Researcher: The target is single-stranded DNA-binding protein: MQQIPVDTNGATLMVATPPQPKYSNPKTQERAADRGTGELLSTLDVLFVKDGNAEVVRVAVAESAISGELPMGAPVALTGLIARPWENEFNGQKRHGISFRAVAVMAVDAGGSKNIKAA

The starting nanobody, numbered sequentially rather than by an antibody scheme, is: QVQLVESGGGVVQPGRSLRLSCAASGFTSPIIIMGWYRQAPGKQRELVARIIILAGETNYADSVKGRFTISRDNSKNTMYLQMNSLKPEDTAVYYCAAKALVGGVLSYPHWGQGTQVTVSS

This is the structural model for those sequences.
């Protein structure tokens, strides 16, 4: 499967579901980890609003790369967002979907426009 | 039970105003999107106005921009549609709709029963 960079420019991103631990085996509570770094992963649900369209997507991210408090409704920024299409077969039927991974997730201060202009 | 109850419809003269209300109850999951749709006799149901609650973003059909305003009372799960400068072509049944976040995905829309708005001289 190829990975597809996702352009978040012009989108409003908000927390729909706060970060939660990601498990590779929920029955044993074995944590999912990044293959390259070994860092534990979490997932959060993010509301994407762009051009009048609204979607909720589940994004995986290393726990160490989450900055700030991310309650439901908090504005967020995602760095290095990648979509990975997948396909498998279950009970003789082909199934497909898209998984999402980000390098980092951080809370965004909705009121701090002066800081951005000074930079 | 999830319920959406519209109110505020009626018969008015062209150029006048109406305010529709939609009260949401029975939702166990957070409502993320609310909107107003309308259906005139013999026509397809169409979007009039939508509010994306978490983002505070609103969207309007071109035919109502500048005349209609959608708003919401966060404390009461109530949505409003202020309809100014009403025209005969606004005559329709107006429906409230809501989508909730269920298990990390947006639900199919829940619909109200509708309220009649009639604009006639």
């Amino acid at each position: 499967m190829q990975q597809i960079p996702v352009d978040t420019n012009g989108a409003t991103l908000m927390v729909a579901t706060p970060p939660q631990p990601k498990y590779s085996n929920p029955k044993t509570q074995e944590r999912a980890a990044d293959r390259g770094t070994g860092e534990l992963l979490s997932t959060l649900d993010v509301l994407f609003v762009k051009d009048g369209n609204a979607e909720v997507v589940r994004v995986a991210v290393a726990e160490s790369a989450i900055s700030g408090e991310l309650p439901m409704g908090a504005p967020v920024a995602l760095t290095g967002l990648i979509a990975r299409p997948w396909e498998n077969e279950f009970n003789g039927q082909k199934r497909h979907g898209i998984s999402f991974r980000a390098v980092a997730v951080m809370a965004v201060d909705a009121g701090g426009s002066k800081n951005i202009k000074a930079a | 039970q999830v319920q959406l109850v519209e109110s505020g419809g009626g018969v008015v003269q062209p150029g006048r105003s109406l305010r529709l209300s939609c009260a949401a109850s029975g939702f166990t999951s957070p409502i993320i999107i609310m909107g107003w749709y309308r259906q005139a006799p013999g026509k397809q149901r169409e979007l009039v106005a939508r509010i994306i609650i978490l983002a505070g973003e609103t969207n309007y059909a071109d035919s109502v921009k500048g005349r209609f305003t959608i708003s919401r009372d966060n404390s009461k799960n109530t949505m409003y549609l202020q309809m100014n400068s009403l025209k005969p072509e606004d005559t329709a049944v107006y429906y409230c709709a809501a989508k909730a976040l269920v298990g990390g995905v947006l639900s199919y829309p829940h619909w109200g029963q509708g309220t009649q708005v009639t604009v006639s001289s």

Modeller: All structures and binding effects here are computed estimates that would need confirming by experiment.

Researcher: The binder's Gly103, in CDR3, grazes the target's Arg58. Is Gly103→Arg positive, negative or null for affinity?

Modeller: Null, by prediction, so the parent stays. The arginine also only grazes Arg58, which suggests that the like charges stay too far apart to matter.

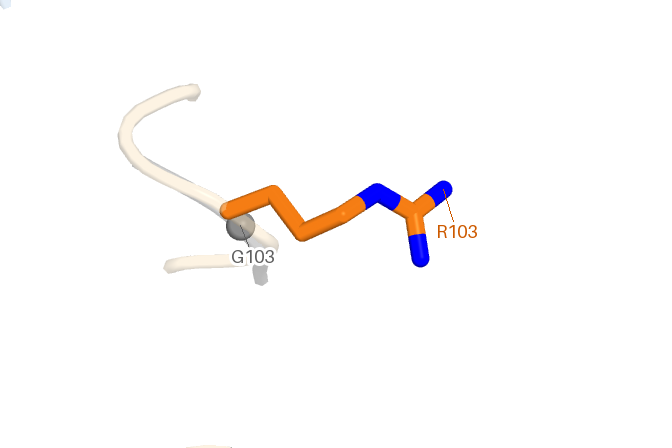
Gly103→Arg, with the old side chain gray and the new one orange; target residues, blue in close-ups, are too distant to be drawn here. Here and below, any dashes link polar atoms that lie close in one sampled model; the text follows the consensus of the predictions, so the two can differ.

Researcher: Leu54, in CDR2, rests against the target's Leu47 and Met72. Does Leu54→Gln make a better or a worse binder?

Modeller: A worse one is predicted, with no reliable bound pose. A polar amide probably gives up water here without finding hydrogen-bond partners among those nonpolar side chains.

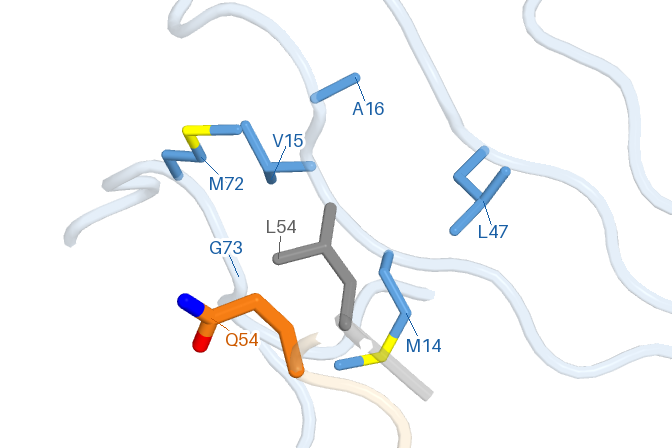
Leu54→Gln laid onto the parent's pose, with target residues including Met14, Ala16, Leu47 and Met72.

Researcher: Back at Gly103, at the edge of the target's Arg58, does Gly103→Glu bind more tightly or more loosely than the parent?

Modeller: Neither; it is expected to bind about as well, and is not kept. Glutamate could pair with arginine, but the contact stays marginal. Neither charge seems to matter at this position.

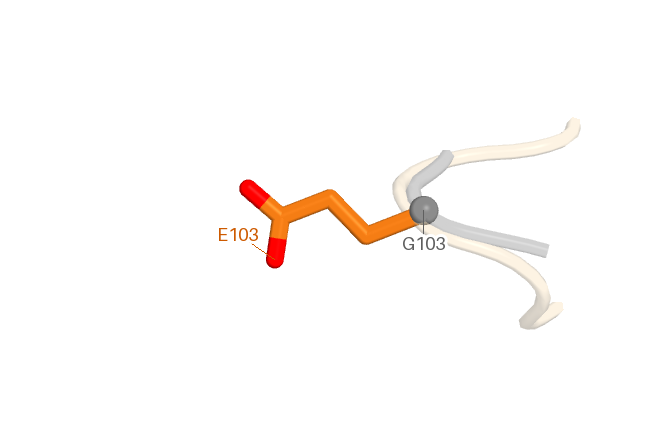
Gly103→Glu, with the parent laid onto the mutant's pose and no target residue near enough to draw.

Researcher: Ala55, in CDR2, lightly touches the target's Thr12 and Met14. Does Ala55→Val enhance binding?

Modeller: No, it reduces predicted binding, and the mutant has no well-defined placement. Valine branches right next to the backbone and may need more room than this spot offers.

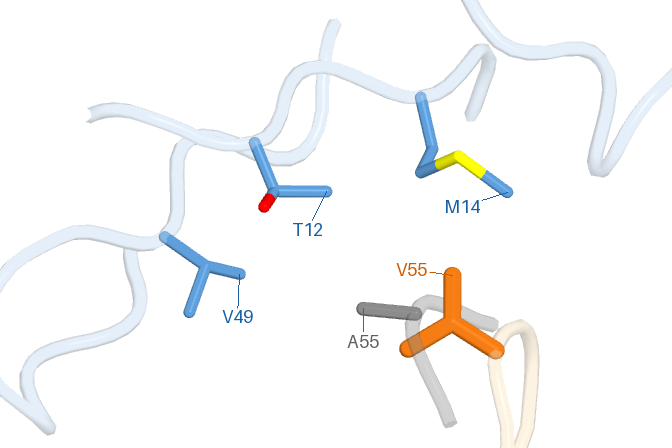
Ala55→Val with the target's Thr12, Met14 and Val49.

Researcher: Ile33, in CDR1, brushes the target's Ala54. With Ile33→Val, would the complex be more or less stable?

Modeller: About equally stable, as modelled, so isoleucine stays. Valine brushes Ala54 too, suggesting that the extra methyl group contributes little.

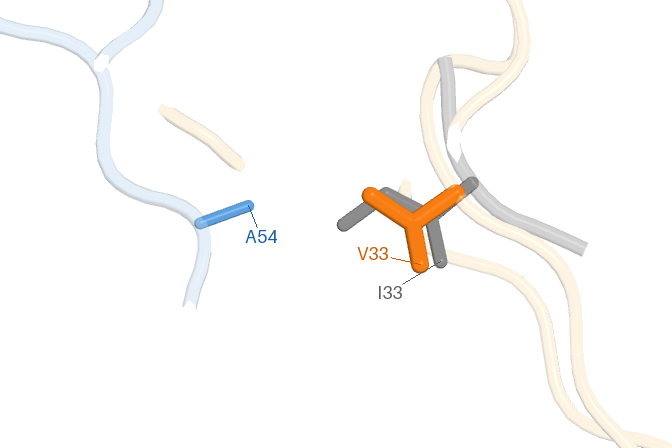
Ile33→Val with the target's Ala54.

Researcher: Leu106, in CDR3, lies against the target's Val56. How would you rate Leu106→Tyr for affinity?

Modeller: Negative, in the prediction, and no convincing complex emerges. A rigid ring may fit this strand less well than leucine's branched side chain.

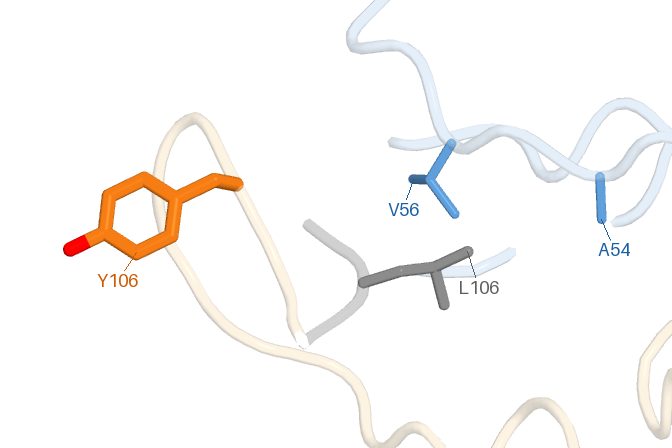
Leu106→Tyr laid onto the parent's pose, with the target's Ala54 and Val56.

Researcher: Glu57, in CDR2, only just reaches the target's Val49. Is the binder better or worse with Glu57→Met?

Modeller: It is predicted to be far better, and this mutant becomes the parent. Methionine settles against the target's Thr12 and Val49, while the binder's Leu54 gains contact with the target's Ala16. The likely reason is that a flexible, nonpolar chain can cover a patch where a carboxylate is costly to bury.

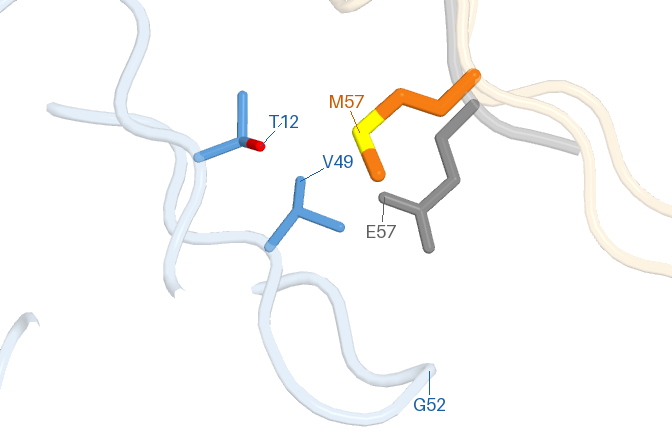
Glu57→Met with the target's Thr12, Val49 and Gly52.

Researcher: Val105, in CDR3, skims the target's Val56. Does Val105→Arg bind more tightly or more loosely than the parent?

Modeller: More tightly, by prediction, so Arg105 joins Met57 in the parent. Arginine still only skims Val56, so the contacts don't explain the gain.

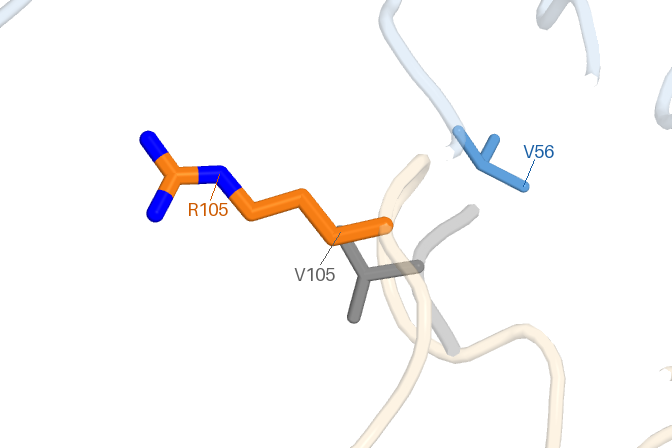
Val105→Arg with the target's Val56.

Researcher: The binder's Leu54 now nestles among the target's Met14, Ala16, Leu47, Met72 and Gly73. Does Leu54→His enhance binding?

Modeller: No, computed binding falls sharply, and the pose becomes uncertain. Like glutamine, histidine brings polar atoms that this largely hydrophobic pocket probably cannot satisfy.

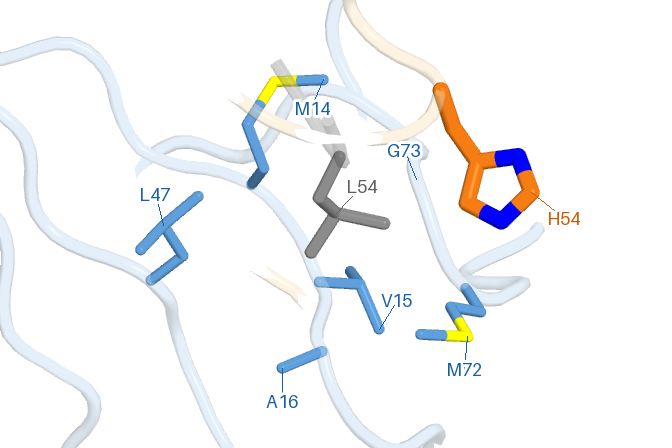
Leu54→His laid onto the parent's pose, with target residues including Met14, Ala16, Leu47 and Met72.

Researcher: The binder's Leu106 now lies against the target's Glu55 and Val56. Would Leu106→Phe make the complex more or less stable?

Modeller: Much less stable, as modelled. Yet phenylalanine keeps both contacts and adds the target's Leu47 and Ala54, and the binder's Ile52 also gains Ala54. Those contacts don't account for the loss. Since tyrosine also fares poorly, an aromatic ring may simply be the wrong shape here.

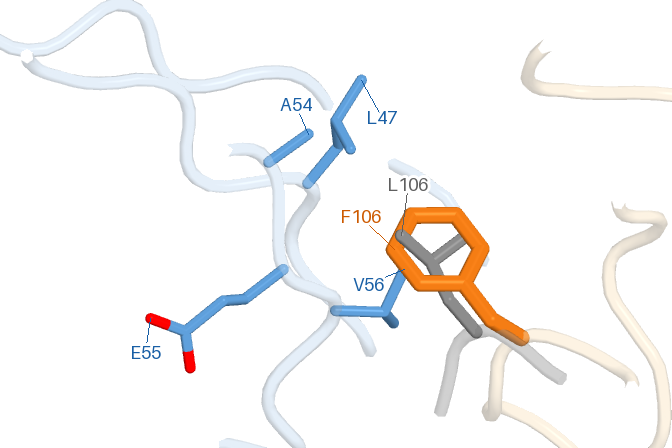
Leu106→Phe with the target's Leu47, Ala54, Glu55 and Val56.

Researcher: The binder's Gly103 still grazes the target's Arg58. How does Gly103→Arg rate for affinity in the current parent?

Modeller: The predicted effect is null again, and glycine stays. The contact with Arg58 remains slight, so this side chain probably points mostly into solvent.

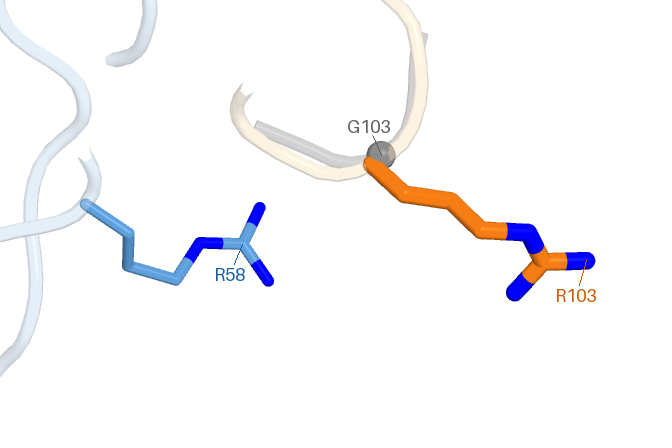
Gly103→Arg with the target's Arg58.

Researcher: Next door in CDR3, Gly104 lightly touches the target's Asp45, Val56, Val57 and Arg58. Does Gly104→Trp give a better or a worse binder?

Modeller: A far worse one is expected, with no dependable docking arrangement. Glycine may let the loop pass close to the target's strands, leaving no room for an indole ring.

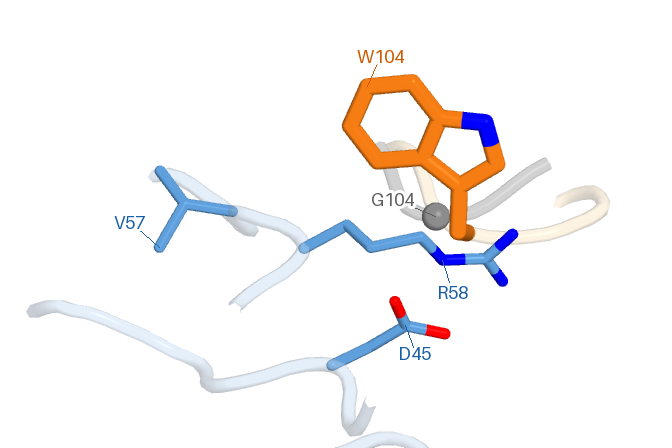
Gly104→Trp with the target's Asp45, Val57 and Arg58.

Researcher: Return to the binder's Leu54, among the target's Met14, Ala16, Leu47, Met72 and Gly73. Does Leu54→Phe bind more tightly or more loosely?

Modeller: Far more loosely, by prediction. Phenylalanine loses Ala16 but keeps the rest. The binder's Arg50, Ile52 and Ala55 gain packing against the target's Gly52, Leu47 and Met14, respectively, without rescuing it. Being hydrophobic is apparently not enough; the pocket seems to need leucine's shape too.

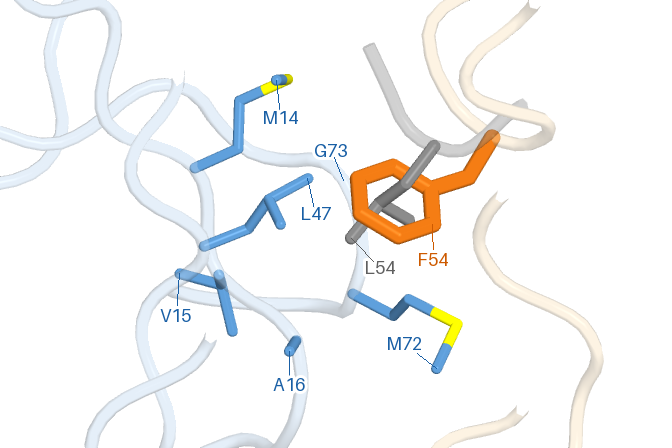
Leu54→Phe with target residues including Met14, Ala16, Leu47 and Met72.

Researcher: The binder's Arg105 makes only glancing contact with the target's Val56. Does Arg105→Trp enhance binding?

Modeller: No, it reduces predicted binding. Tryptophan finds no consistent contact with the target, so it may leave a large nonpolar surface exposed where arginine is comfortable in water.

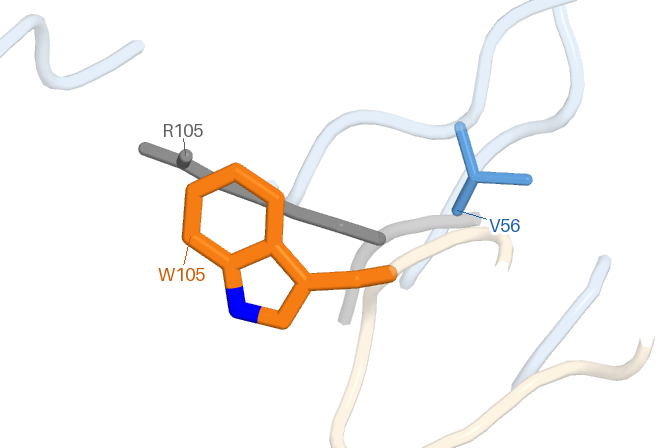
Arg105→Trp with the target's Val56.

Researcher: Val102, in CDR3, has no lasting contact with the target. With Val102→Gly, would the complex be more or less stable?

Modeller: More stable, as computed, so Gly102 is carried forward with Met57 and Arg105. Glycine makes no lasting contact either, leaving the gain unexplained by the interface. Its backbone freedom might help CDR3 adopt a favorable shape.

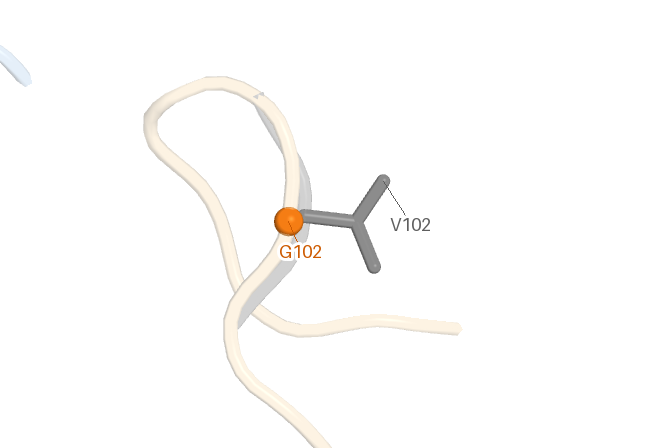
Val102→Gly, with no target residue near enough to draw.

Researcher: The binder's Ala55 now brushes the target's Thr12, Met14 and Leu47. Is Ala55→Trp positive, negative or null for affinity?

Modeller: Strongly negative, in the prediction. Tryptophan leans on the target's Met14 and Pro75, but the binder's Leu54 loses its hold on the target's Met14, Ala16 and Leu47. The bulky ring probably levers its neighbor away from the pocket, consistent with even valine being too large.

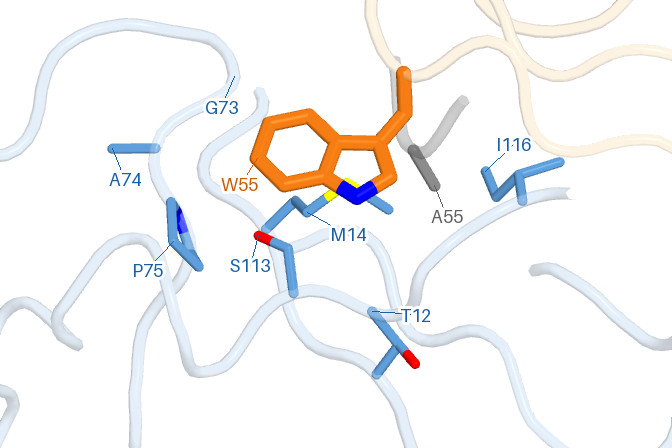
Ala55→Trp with target residues including Thr12, Met14, Gly73 and Pro75.

Researcher: The binder's Gly104 still skirts the target's Asp45, Val56, Val57 and Arg58. Is the binder better or worse with Gly104→Glu?

Modeller: Far worse, as modelled, with no trustworthy pose. Repulsion from Asp45 could contribute, but uncharged tryptophan fails too, so tight space or a need for glycine's backbone angles is the likelier cause.

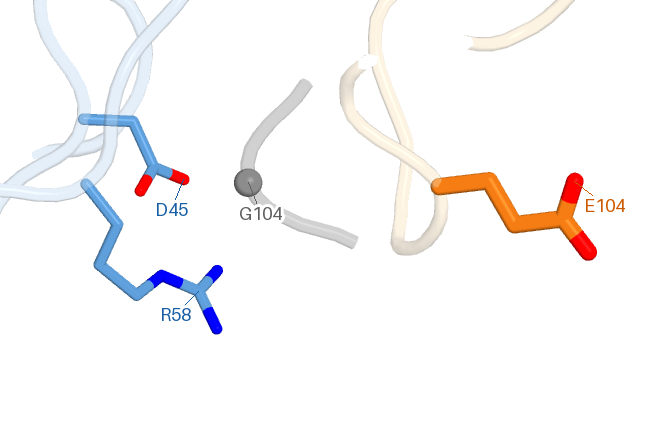
Gly104→Glu laid onto the parent's pose, with the target's Asp45 and Arg58.

Researcher: The binder's Arg105 still just skims the target's Val56. Does Arg105→Thr bind more tightly or more loosely than the parent?

Modeller: Far more loosely, by prediction, and its placement is unresolved. So slight a contact doesn't explain that loss. Threonine, like the original valine, branches next to the backbone and might constrain the loop. Both, along with tryptophan, also lack arginine's positive charge.

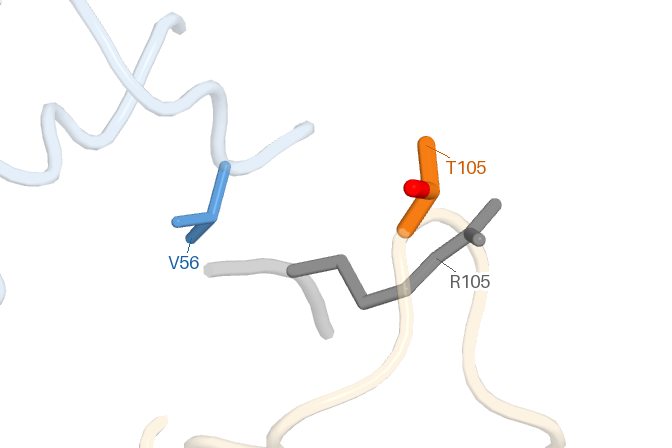
Arg105→Thr laid onto the parent's pose, with the target's Val56.

Researcher: Which design ranks best overall?

Modeller: Glu57→Met + Val102→Gly + Val105→Arg, which has a confidently modelled interface and is predicted to bind far better than the start. Its sequence is: QVQLVESGGGVVQPGRSLRLSCAASGFTSPIIIMGWYRQAPGKQRELVARIIILAGMTNYADSVKGRFTISRDNSKNTMYLQMNSLKPEDTAVYYCAAKALGGGRLSYPHWGQGTQVTVSS

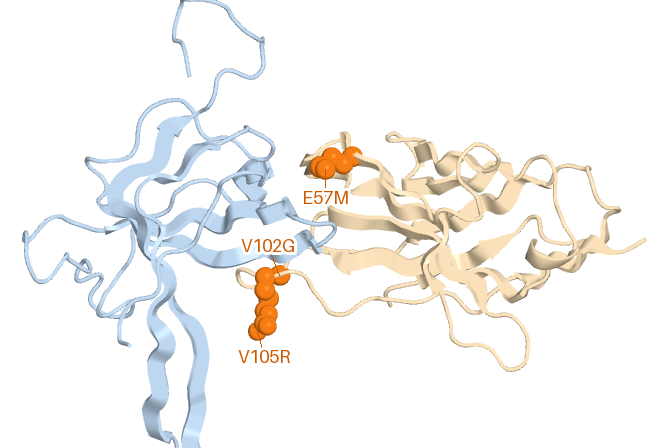
The whole final complex, with the target pale blue, the binder pale orange and the side chains that differ from the start as orange spheres.

Researcher: What does this target want from a binder?

Modeller: The predictions favor nonpolar, non-aromatic side chains fitted against its strands and nearby loops. In CDR2, Leu54 fills the pocket formed by the target's Met14, Ala16, Leu47, Met72 and Gly73, and Met57 covers the target's Thr12 and Val49. The binder's Ile52 also meets Val49, and its Arg50 hydrogen-bonds to the backbone of the target's Gly52. In CDR1, Pro30 and Ile32 rest on the target's Met72 and Leu47, respectively. In CDR3, Leu101 meets the target's Ala16 and Val56, and Leu106 the target's Glu55 and Val56. No mutant probes binder positions 30, 32, 50, 52 or 101, so their roles rest on modelled contacts alone.

Where mutants allow comparison, the predictions favor leucine at binder positions 54 and 106, methionine over glutamate at 57, a small alanine at 55, glycine at 102 and 104, and arginine at 105. Position 103 tolerates either charge, and 33 accepts valine. They argue against polar or aromatic residues at 54, aromatic rings at 106, added bulk at 55 or 104, and giving up Arg105, however little it seems to touch.